Designing a minibinder against a PUA-like domain from Thermococci

The target was a protein from Thermococci annotated as containing the RNA-binding PUA-like domain of rRNA small subunit methyltransferase F.

Target sequence: MDVRELLIEQYGYAPDDLVLEVRGKRIYAYKPCELKEEGHEGIYIGAIEKDGIRLTIEGAFIIGPKAEKNVIELDDEKARAWMSGKDVEVGVKGNAWVILKWRNFWLGGGKLVDGVVKNYVPKERRLVL

Starting binder, 63 residues: MSENLVPALVVDREKEELYPAEIDVDESEEAREAVKELESWGDIPGVVPIKLGDLIIYLVKNQ

Backbone model:
């Protein structure tokens, strides 16, 4: 199952106007114009995990606005906690990779496990170190 | 007078606050370069981070 099919299965949407390339476990997105295999770095939008695709903040901004499922909206306090590197309680059943939304912003991906979303915000992007 | 305000998410490490903002790209070379990158994506939504001191600013394009 390719990355585009996995994104549709998990989030209900995959960008059809971007080229998606897998390098190891990482997924990179490229503009729809001509590709040059050398020198093109693309945008790191997600990582392939054993049980699905975890989105980066950049990936969440691309996919989140058109996603049809697995989007969890955070209030102000939970968004602050999330961007500080904390797991957040959300009270939503299930086990899935999800996208976190705060107001009109997309805060990246996390793993929902029994009402808690586990945090993957990179240390260098956190509000509090 | 021209204003080029771009929506942004600010991660403010000094205040320890997370807040929305609008950034005037004409007042910062970093913001101007980031907007050029966002515009190069056409209609595709996205975000480009810039760092200004204790701020991490995610410049946003929604459509």
């Amino acid at each position: 199952m390719d990355v585009r099919e996995l994104l549709i299965e998990q989030y209900g949407y995959a960008p059809d106007d971007l080229v998606l390339e897998v390098r190891g476990k990482r997924i990179y997105a490229y503009k729809p114009c001509e590709l040059k295999e050398e020198g093109h770095e693309g945008i790191y939008i997600g990582a392939i995990e054993k049980d699905g695709i975890r989105l980066t903040i950049e990936g969440a901004f691309i996919i989140g606005p058109k996603a049809e499922k697995n989007v969890i909206e955070l209030d102000d306090e939970k968004a602050r906690a999330w961007m500080s590197g904390k797991d957040v309680e959300v009270g939503v059943k299930g086990n899935a990779w999800v996208i976190l939304k705060w107001r009109n912003f997309w805060l990246g991906g996390g793993k929902l496990v029994d009402g808690v979303v586990k945090n993957y915000v990179p240390k260098e992007r956190r509000l509090v170190l | 007078m021209s204003e080029n305000l771009v929506p942004a998410l600010v991660v403010d490490r000094e205040k320890e606050e997370l807040y929305p903002a609008e950034i005037d790209v004409d007042e910062s070379e970093e913001a101007r370069e980031a907007v050029k990158e966002l515009e190069s994506w056409g209609d595709i939504p996205g975000v480009v981070p810039i760092k200004l001191g204790d701020l991490i600013i995610y410049l946003v394009k929604n459509q």

The site on the target combined helix residues such as Phe61, Ile62, Arg80 and Met83, strand residues such as Ile43, Trp102 and Phe105, and the tail from Glu124 to Leu129. Every structure and outcome here is a prediction, with no measured affinity behind it. Each round mutated the best design so far, the parent, and was compared with it.

1. R13N, in a binder loop, gave a better predicted binder and was carried forward. Arg13 had hydrogen-bonded to the backbone of target Glu124 and Arg126 and rested against Leu127 and Leu129. Asn13 bonded instead to the backbone of Arg126 and Val128, touching Leu127 and Val128. A short amide can both donate and accept hydrogen bonds, which probably suited this exposed backbone. Binder Pro20 also gained contact with target Trp102.

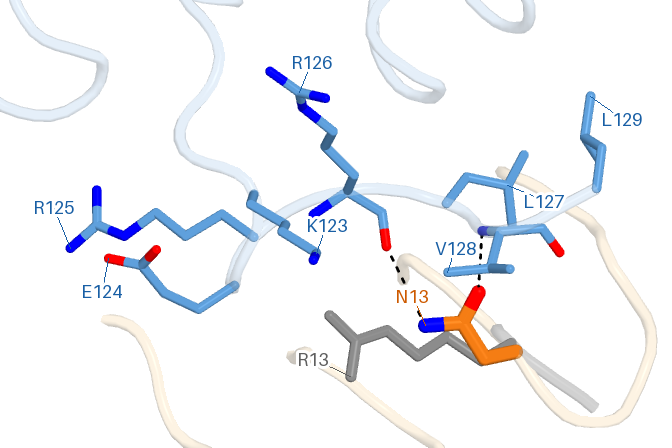
R13N beside target residues Lys123 to Leu129, with the old side chain gray, the new one orange and the target's residues blue. Dashes in these pictures mark polar contacts in a single prediction; the discussion ignores those that don't recur across predictions.

2. With I44T and G46L, predicted affinity rose, and both joined the parent. The binder's loop residue 44 left target Asp17 and Leu18 for Ile62. In the third strand, Gly46 had only grazed target Phe61, whereas Leu46 lay against Ile43 and Ile62. Binder Pro45 gained contact with Phe61 and Ile62, including a backbone hydrogen bond to the latter. Covering this hydrophobic patch plausibly helped, though the mutations were not tested separately.

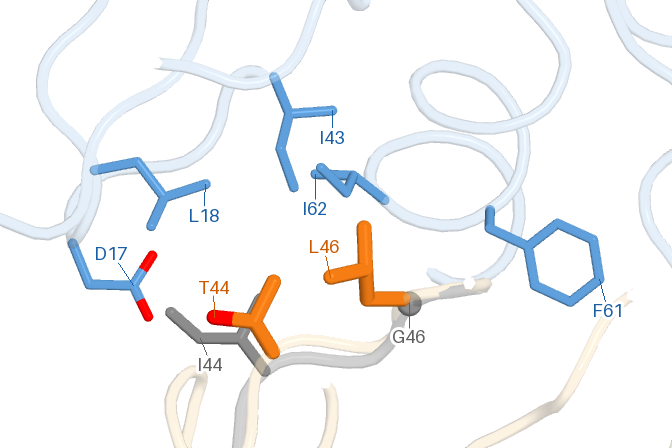
I44T and G46L with target Asp17, Leu18, Ile43, Phe61 and Ile62.

3. E16K, in the binder's second strand, left predicted affinity about the same and was not kept. Lys16 retained the backbone hydrogen bond to target Arg80 and added a bond to the backbone of Val128. Reversing the charge mattered little, perhaps because the bond to Arg80 needed only the binder's main chain.

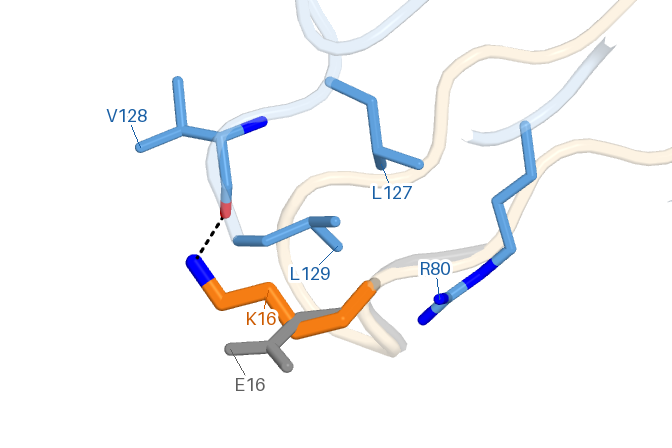
E16K near target Arg80 and Leu127 to Leu129.

4. E37I and N62Q were predicted to be harmless, but no improvement. Neither binder position, one in the helix and one in a loop, touched the target consistently before or after. Elsewhere, binder Trp41 reached target Ala29, while Ser40 lost a hydrogen bond to Lys31 and Pro45 lost its Phe61 contact and its bond to Ile62. Those interactions appeared dispensable.

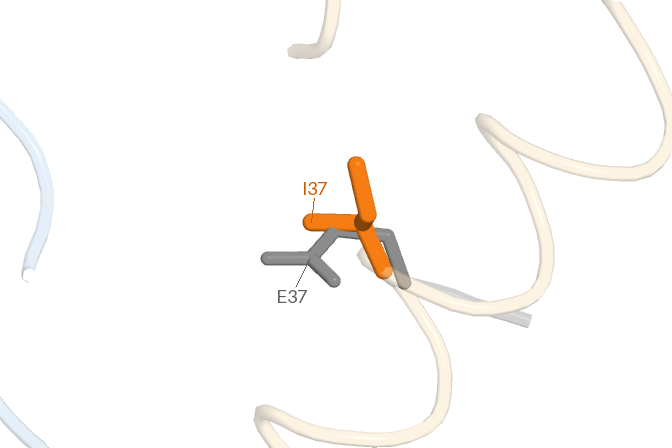
E37I, with no target residue close enough to be drawn.

5. The calculation was indifferent to D26E with P45S, so the parent stayed. Binder loop position 26 remained off the interface. Pro45 had touched target Phe61, Ile62 and Pro65 and bonded to the Ile62 backbone; Ser45 bonded to the backbone of Phe61 instead, and binder Thr44 slipped off Ile62. The polar contact may have offset the lost packing.

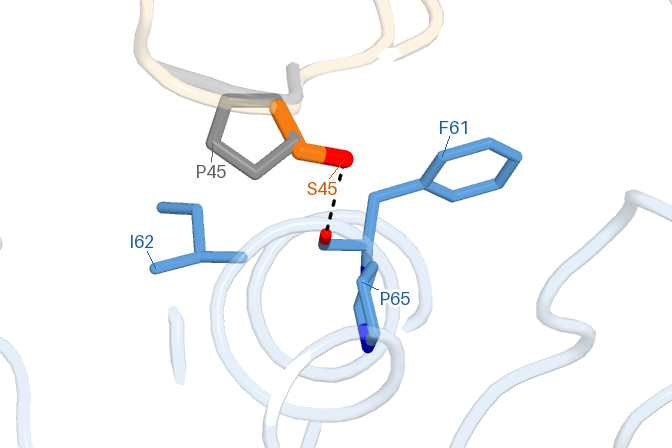
P45S beside target Phe61, Ile62 and Pro65.

6. N13R, S40D and L46F together made a poorer predicted binder. Arg13 resumed its original contacts with the target's tail. In the binder's helix, Asp40 replaced serine's hydrogen bonds to target Lys31 with a salt bridge. Phe46 kept Ile43 and Ile62 and added Glu58, while binder Pro45 came away from Phe61 and Ile62. Undoing the first round's mutation was a likely contributor, although the others could have cost something too.

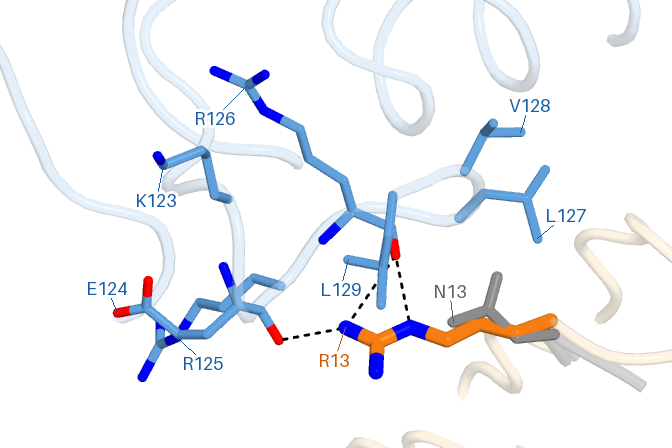
N13R alongside target residues Lys123 to Leu129.

7. Predicted affinity fell sharply with V11L, E16D and I56H. In the binder's first strand, Leu11 reached beyond target Leu127 to Met83 and Arg126, and Asp16 added a salt bridge to Arg80. In the fourth strand, Ile56 had leaned on Arg125, which His56 only brushed. Binder Tyr58 gained a bond to the Arg125 backbone, but Asn13 lost its hold on Arg126 and Leu127. The larger leucine or the lost isoleucine may have unsettled the tail.

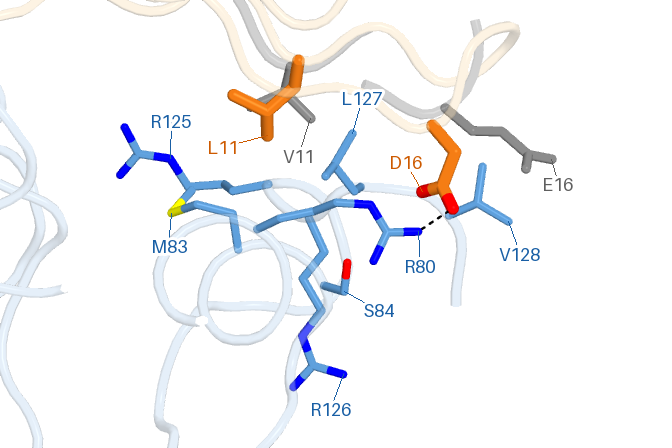
V11L and E16D among target Arg80, Met83 and Arg125 to Val128.

8. E16R with P20Q was neither favored nor disfavored by the calculation. Arg16 preserved the backbone bond to target Arg80. Further along the binder's second strand, Pro20 had touched both Trp102 and Phe105, and Gln20 kept only Phe105. Proline's contact with Trp102 therefore seemed optional.

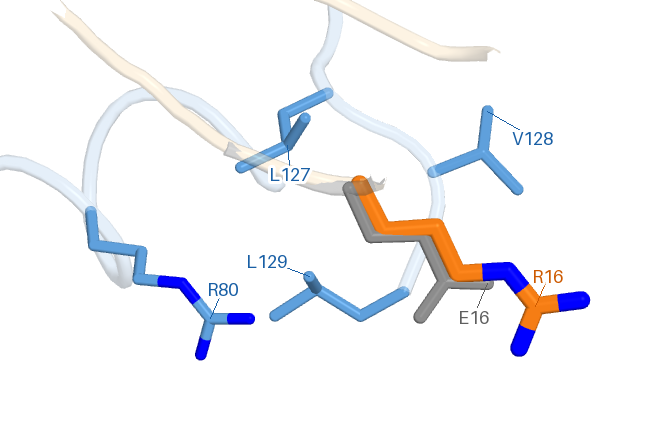
E16R with target Arg80, Leu127, Val128 and Leu129.

9. For S40D and I56V, predicted affinity was lower. Asp40 kept only the backbone bond to target Lys31, and the shorter Val56 scarcely reached Arg125. Binder Leu46 lost contact with target Ile62, and Pro45 lost its bond to that residue. Isoleucine may have been needed to cover the aliphatic stem of Arg125, but Asp40 had now appeared in two poorer designs, so the cause stayed uncertain.

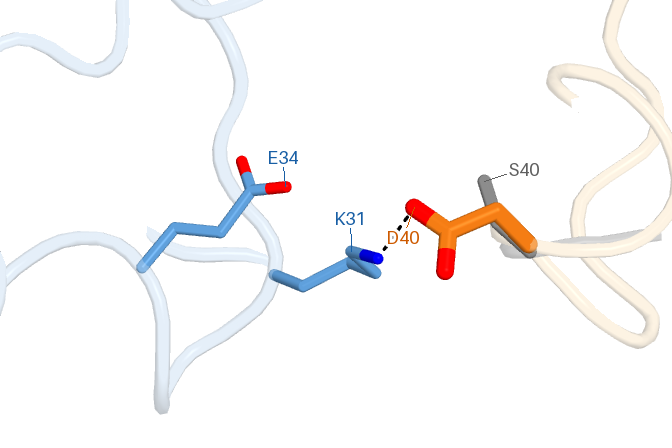
S40D near target Lys31 and Glu34.

10. E16M, S40N and P49A produced no real change in predicted affinity. Met16 held the backbone bond to target Arg80. Asn40 maintained serine's bonds to Lys31 and added one to target His40. Binder position 49, in the third strand, was marginal to the interface as either proline or alanine. Pro45 again gave up its Phe61 contact and Ile62 bond without evident cost.

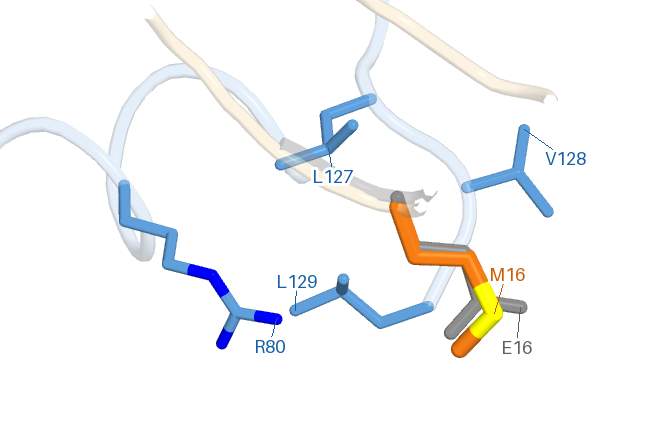
E16M next to target Arg80 and Leu127 to Leu129.

11. Pairing E16M with S40E was also predicted to be harmless, and the parent stood. Met16 still bonded to target Arg80, and Glu40 kept only the backbone bond to Lys31. Binder Pro45 and Leu46 lost the same Ile62 interactions as in round 9. Those losses alone thus seemed not to explain that earlier decline, which pointed toward Val56 or something particular to aspartate.

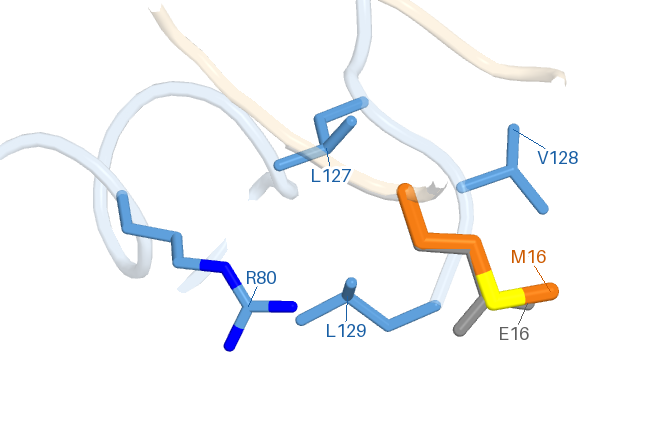
E16M with target Arg80, Leu127, Val128 and Leu129.

12. V11D, P20L and T44V were strongly disfavored by the calculation. In the parent, these positions had met target Leu127, the Trp102 and Phe105 pair, and Ile62, respectively. The variant could not be placed reliably, so its contacts were unknown. A carboxylate against hydrophobic Leu127 was a plausible problem, though no mutation was isolated.

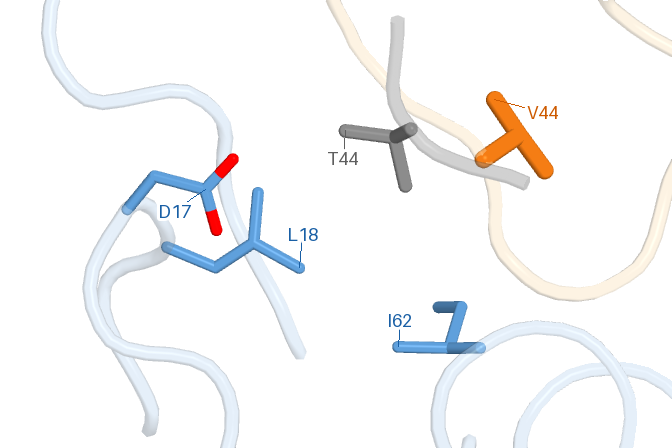
T44V laid onto the parent's pose, with target Asp17, Leu18 and Ile62.

13. N13A, S40T and P45K yielded a much poorer predicted binder. Ala13 touched target Val128 but lacked asparagine's hydrogen bonds to the tail. Thr40 kept only the backbone bond to Lys31. Lys45 left Phe61, Ile62 and Pro65 for Ile43, and its neighbors shifted: binder Thr44 moved to target Leu18, Leu46 moved from Ile43 to Phe61, and Val47 lost Ile57. Disturbing both the tail and the hydrophobic patch probably explained the drop.

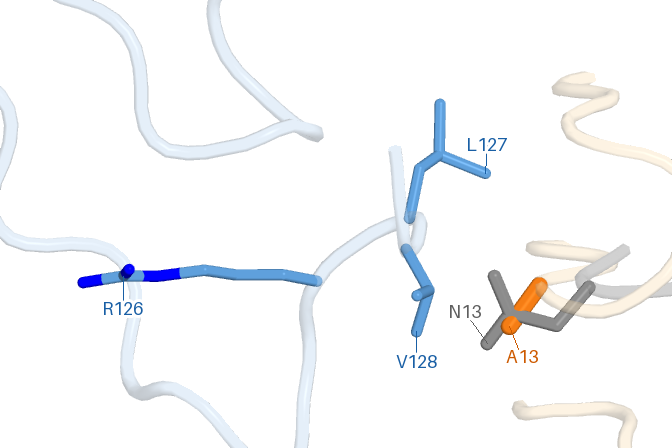
N13A beside target Arg126, Leu127 and Val128.

14. With E16V and P20Y, predicted affinity fell steeply. Val16 kept the backbone bond to target Arg80 and added contact with Leu127 and Leu129. Tyr20 touched Phe105 but not Trp102. Binder Pro45 lost Phe61 and Pro65, and Val47 lost Ile57. Gln20 had given up Trp102 harmlessly, so the contacts offered no clear explanation; tyrosine's bulk or valine's branching may have shifted the fit.

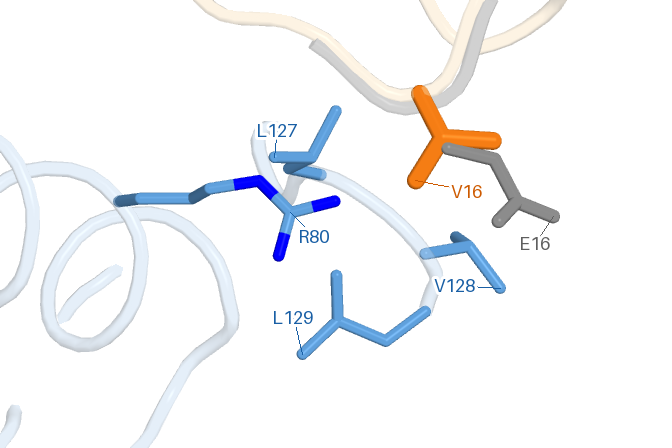
E16V near target Arg80 and Leu127 to Leu129.

15. L9P, L18Y and P45Y were predicted to be very harmful. Binder Leu9 had sat against target Trp102 and Phe105, binder Leu18 against Ala79, Met83 and Trp102, and Pro45 against Phe61, Ile62 and Pro65. No trustworthy arrangement emerged for the variant. Proline lacks a backbone NH and could have disrupted the first strand, while either tyrosine might have been too large.

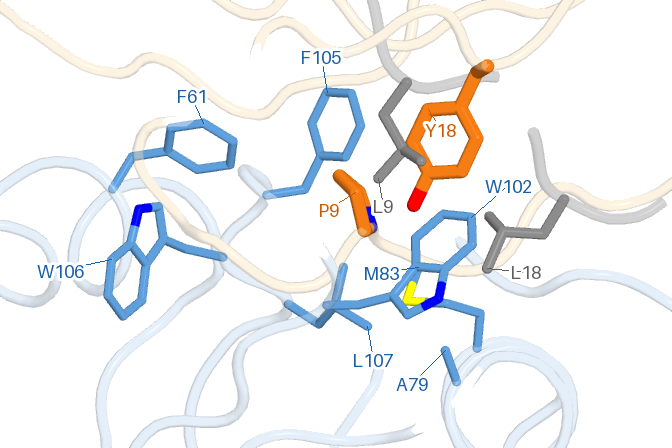
L18Y and L9P laid onto the parent's pose, with target Ala79, Met83, Trp102 and Phe105.

16. E16K, V47A and Y58F raised predicted affinity, and all three were carried forward. Lys16 bonded to target Arg80 and Val128 as before. In the third strand, Val47 had touched Ile57, Glu58 and Phe61, whereas Ala47 kept only Phe61. In the fourth, Phe58 retained tyrosine's contact with Ile57 and added Arg125. Binder Pro45 let go of Phe61 and Ile62. Since E16K alone had been neutral, the gain probably involved the other mutations, with a smaller neighbor or the missing hydroxyl perhaps letting the ring settle better.

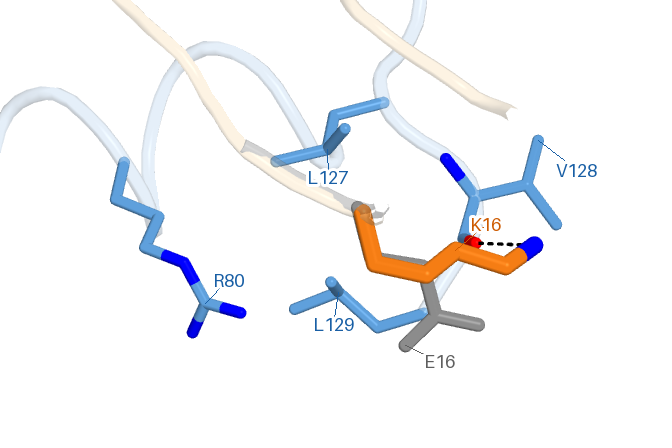
E16K beside target Arg80, Leu127, Val128 and Leu129.

17. Predicted affinity was far lower with L18K and I56S. Binder Leu18 had nestled among target Ala79, Met83 and Trp102, and Ile56 had covered Arg125. The modelled complex was too uncertain to show new contacts. A charge in a hydrophobic pocket and a small polar residue in place of isoleucine could each have been costly.

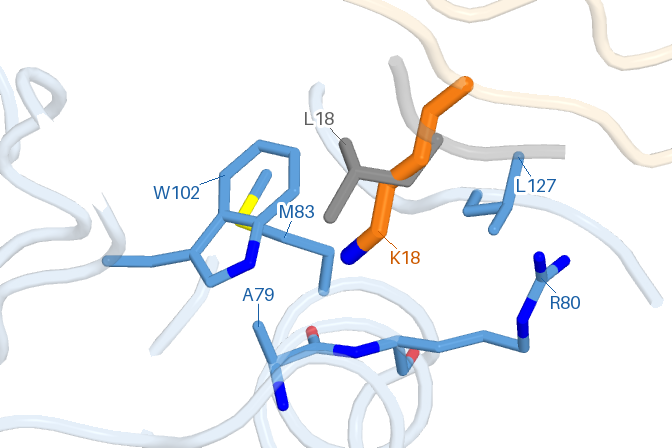
L18K among target Ala79, Arg80, Met83, Trp102 and Leu127.

18. A8I, L18V and L46Y gave a far poorer predicted binder. Binder position 8, in the first strand, only skimmed target Phe105 with either residue. Val18 kept Met83 and Trp102 and touched Leu127, but lost Ala79. Tyr46 kept Ile43 while trading Ile62 for Glu58. Valine may have underfilled its pocket, and tyrosine may have suited the aliphatic patch poorly, but their effects could not be separated.

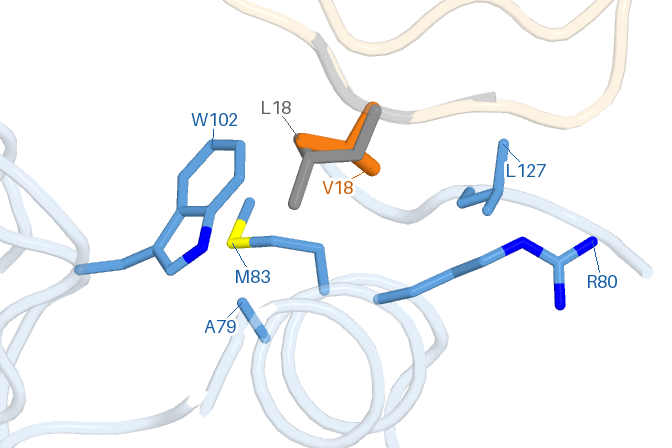
L18V with target Ala79, Arg80, Met83, Trp102 and Leu127.

The best design came from round 16 and carried R13N, E16K, I44T, G46L, V47A and Y58F. Its predicted affinity was far higher than that of the starting binder, and its interface was modelled with confidence.

Final sequence: MSENLVPALVVDNEKKELYPAEIDVDESEEAREAVKELESWGDTPLAVPIKLGDLIIFLVKNQ

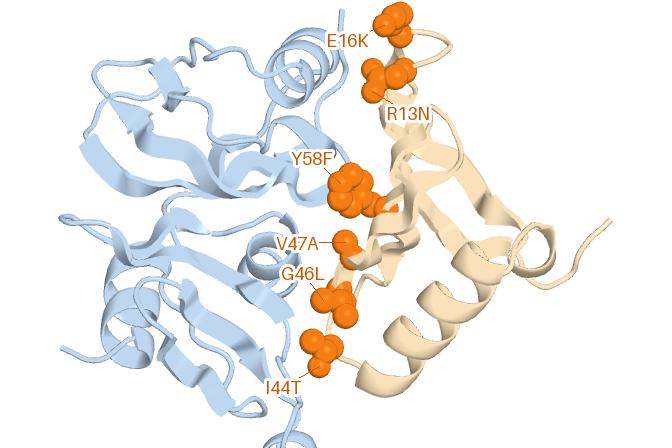
The final complex, with the target pale blue, the binder pale orange and the side chains that differ from the start as orange spheres.

What the predictions favored was a closely fitted hydrophobic face with polar bonds to the target's tail. Binder Leu9 and Leu18 covered the surface around target Met83, Trp102 and Phe105, and Val60 met Phe61 and Phe105. Binder Trp41, never varied, lay against target Leu18, Tyr30, Lys31 and Ile43. Thr44 with Leu46 suited the Ile43 and Ile62 patch, and small Ala47 went with Phe58, which touched Ile57 and Arg125. Along the tail, the calculation favored a short amide at binder position 13, the only gain traced to a single mutation, and the best design kept Val11 against Leu127 and Ile56 against Arg125.

Binder positions 16 and 40 bonded through their backbones and accepted several side chains, and added salt bridges there did not rescue poorer designs. The predictions argued against charges at binder positions 11 and 18, replacing Leu18 or Ile56, proline at 9, aspartate at 40, and bulky aromatics at 20, 45 or 46. Each of those warnings came from combined mutations, so none was established on its own.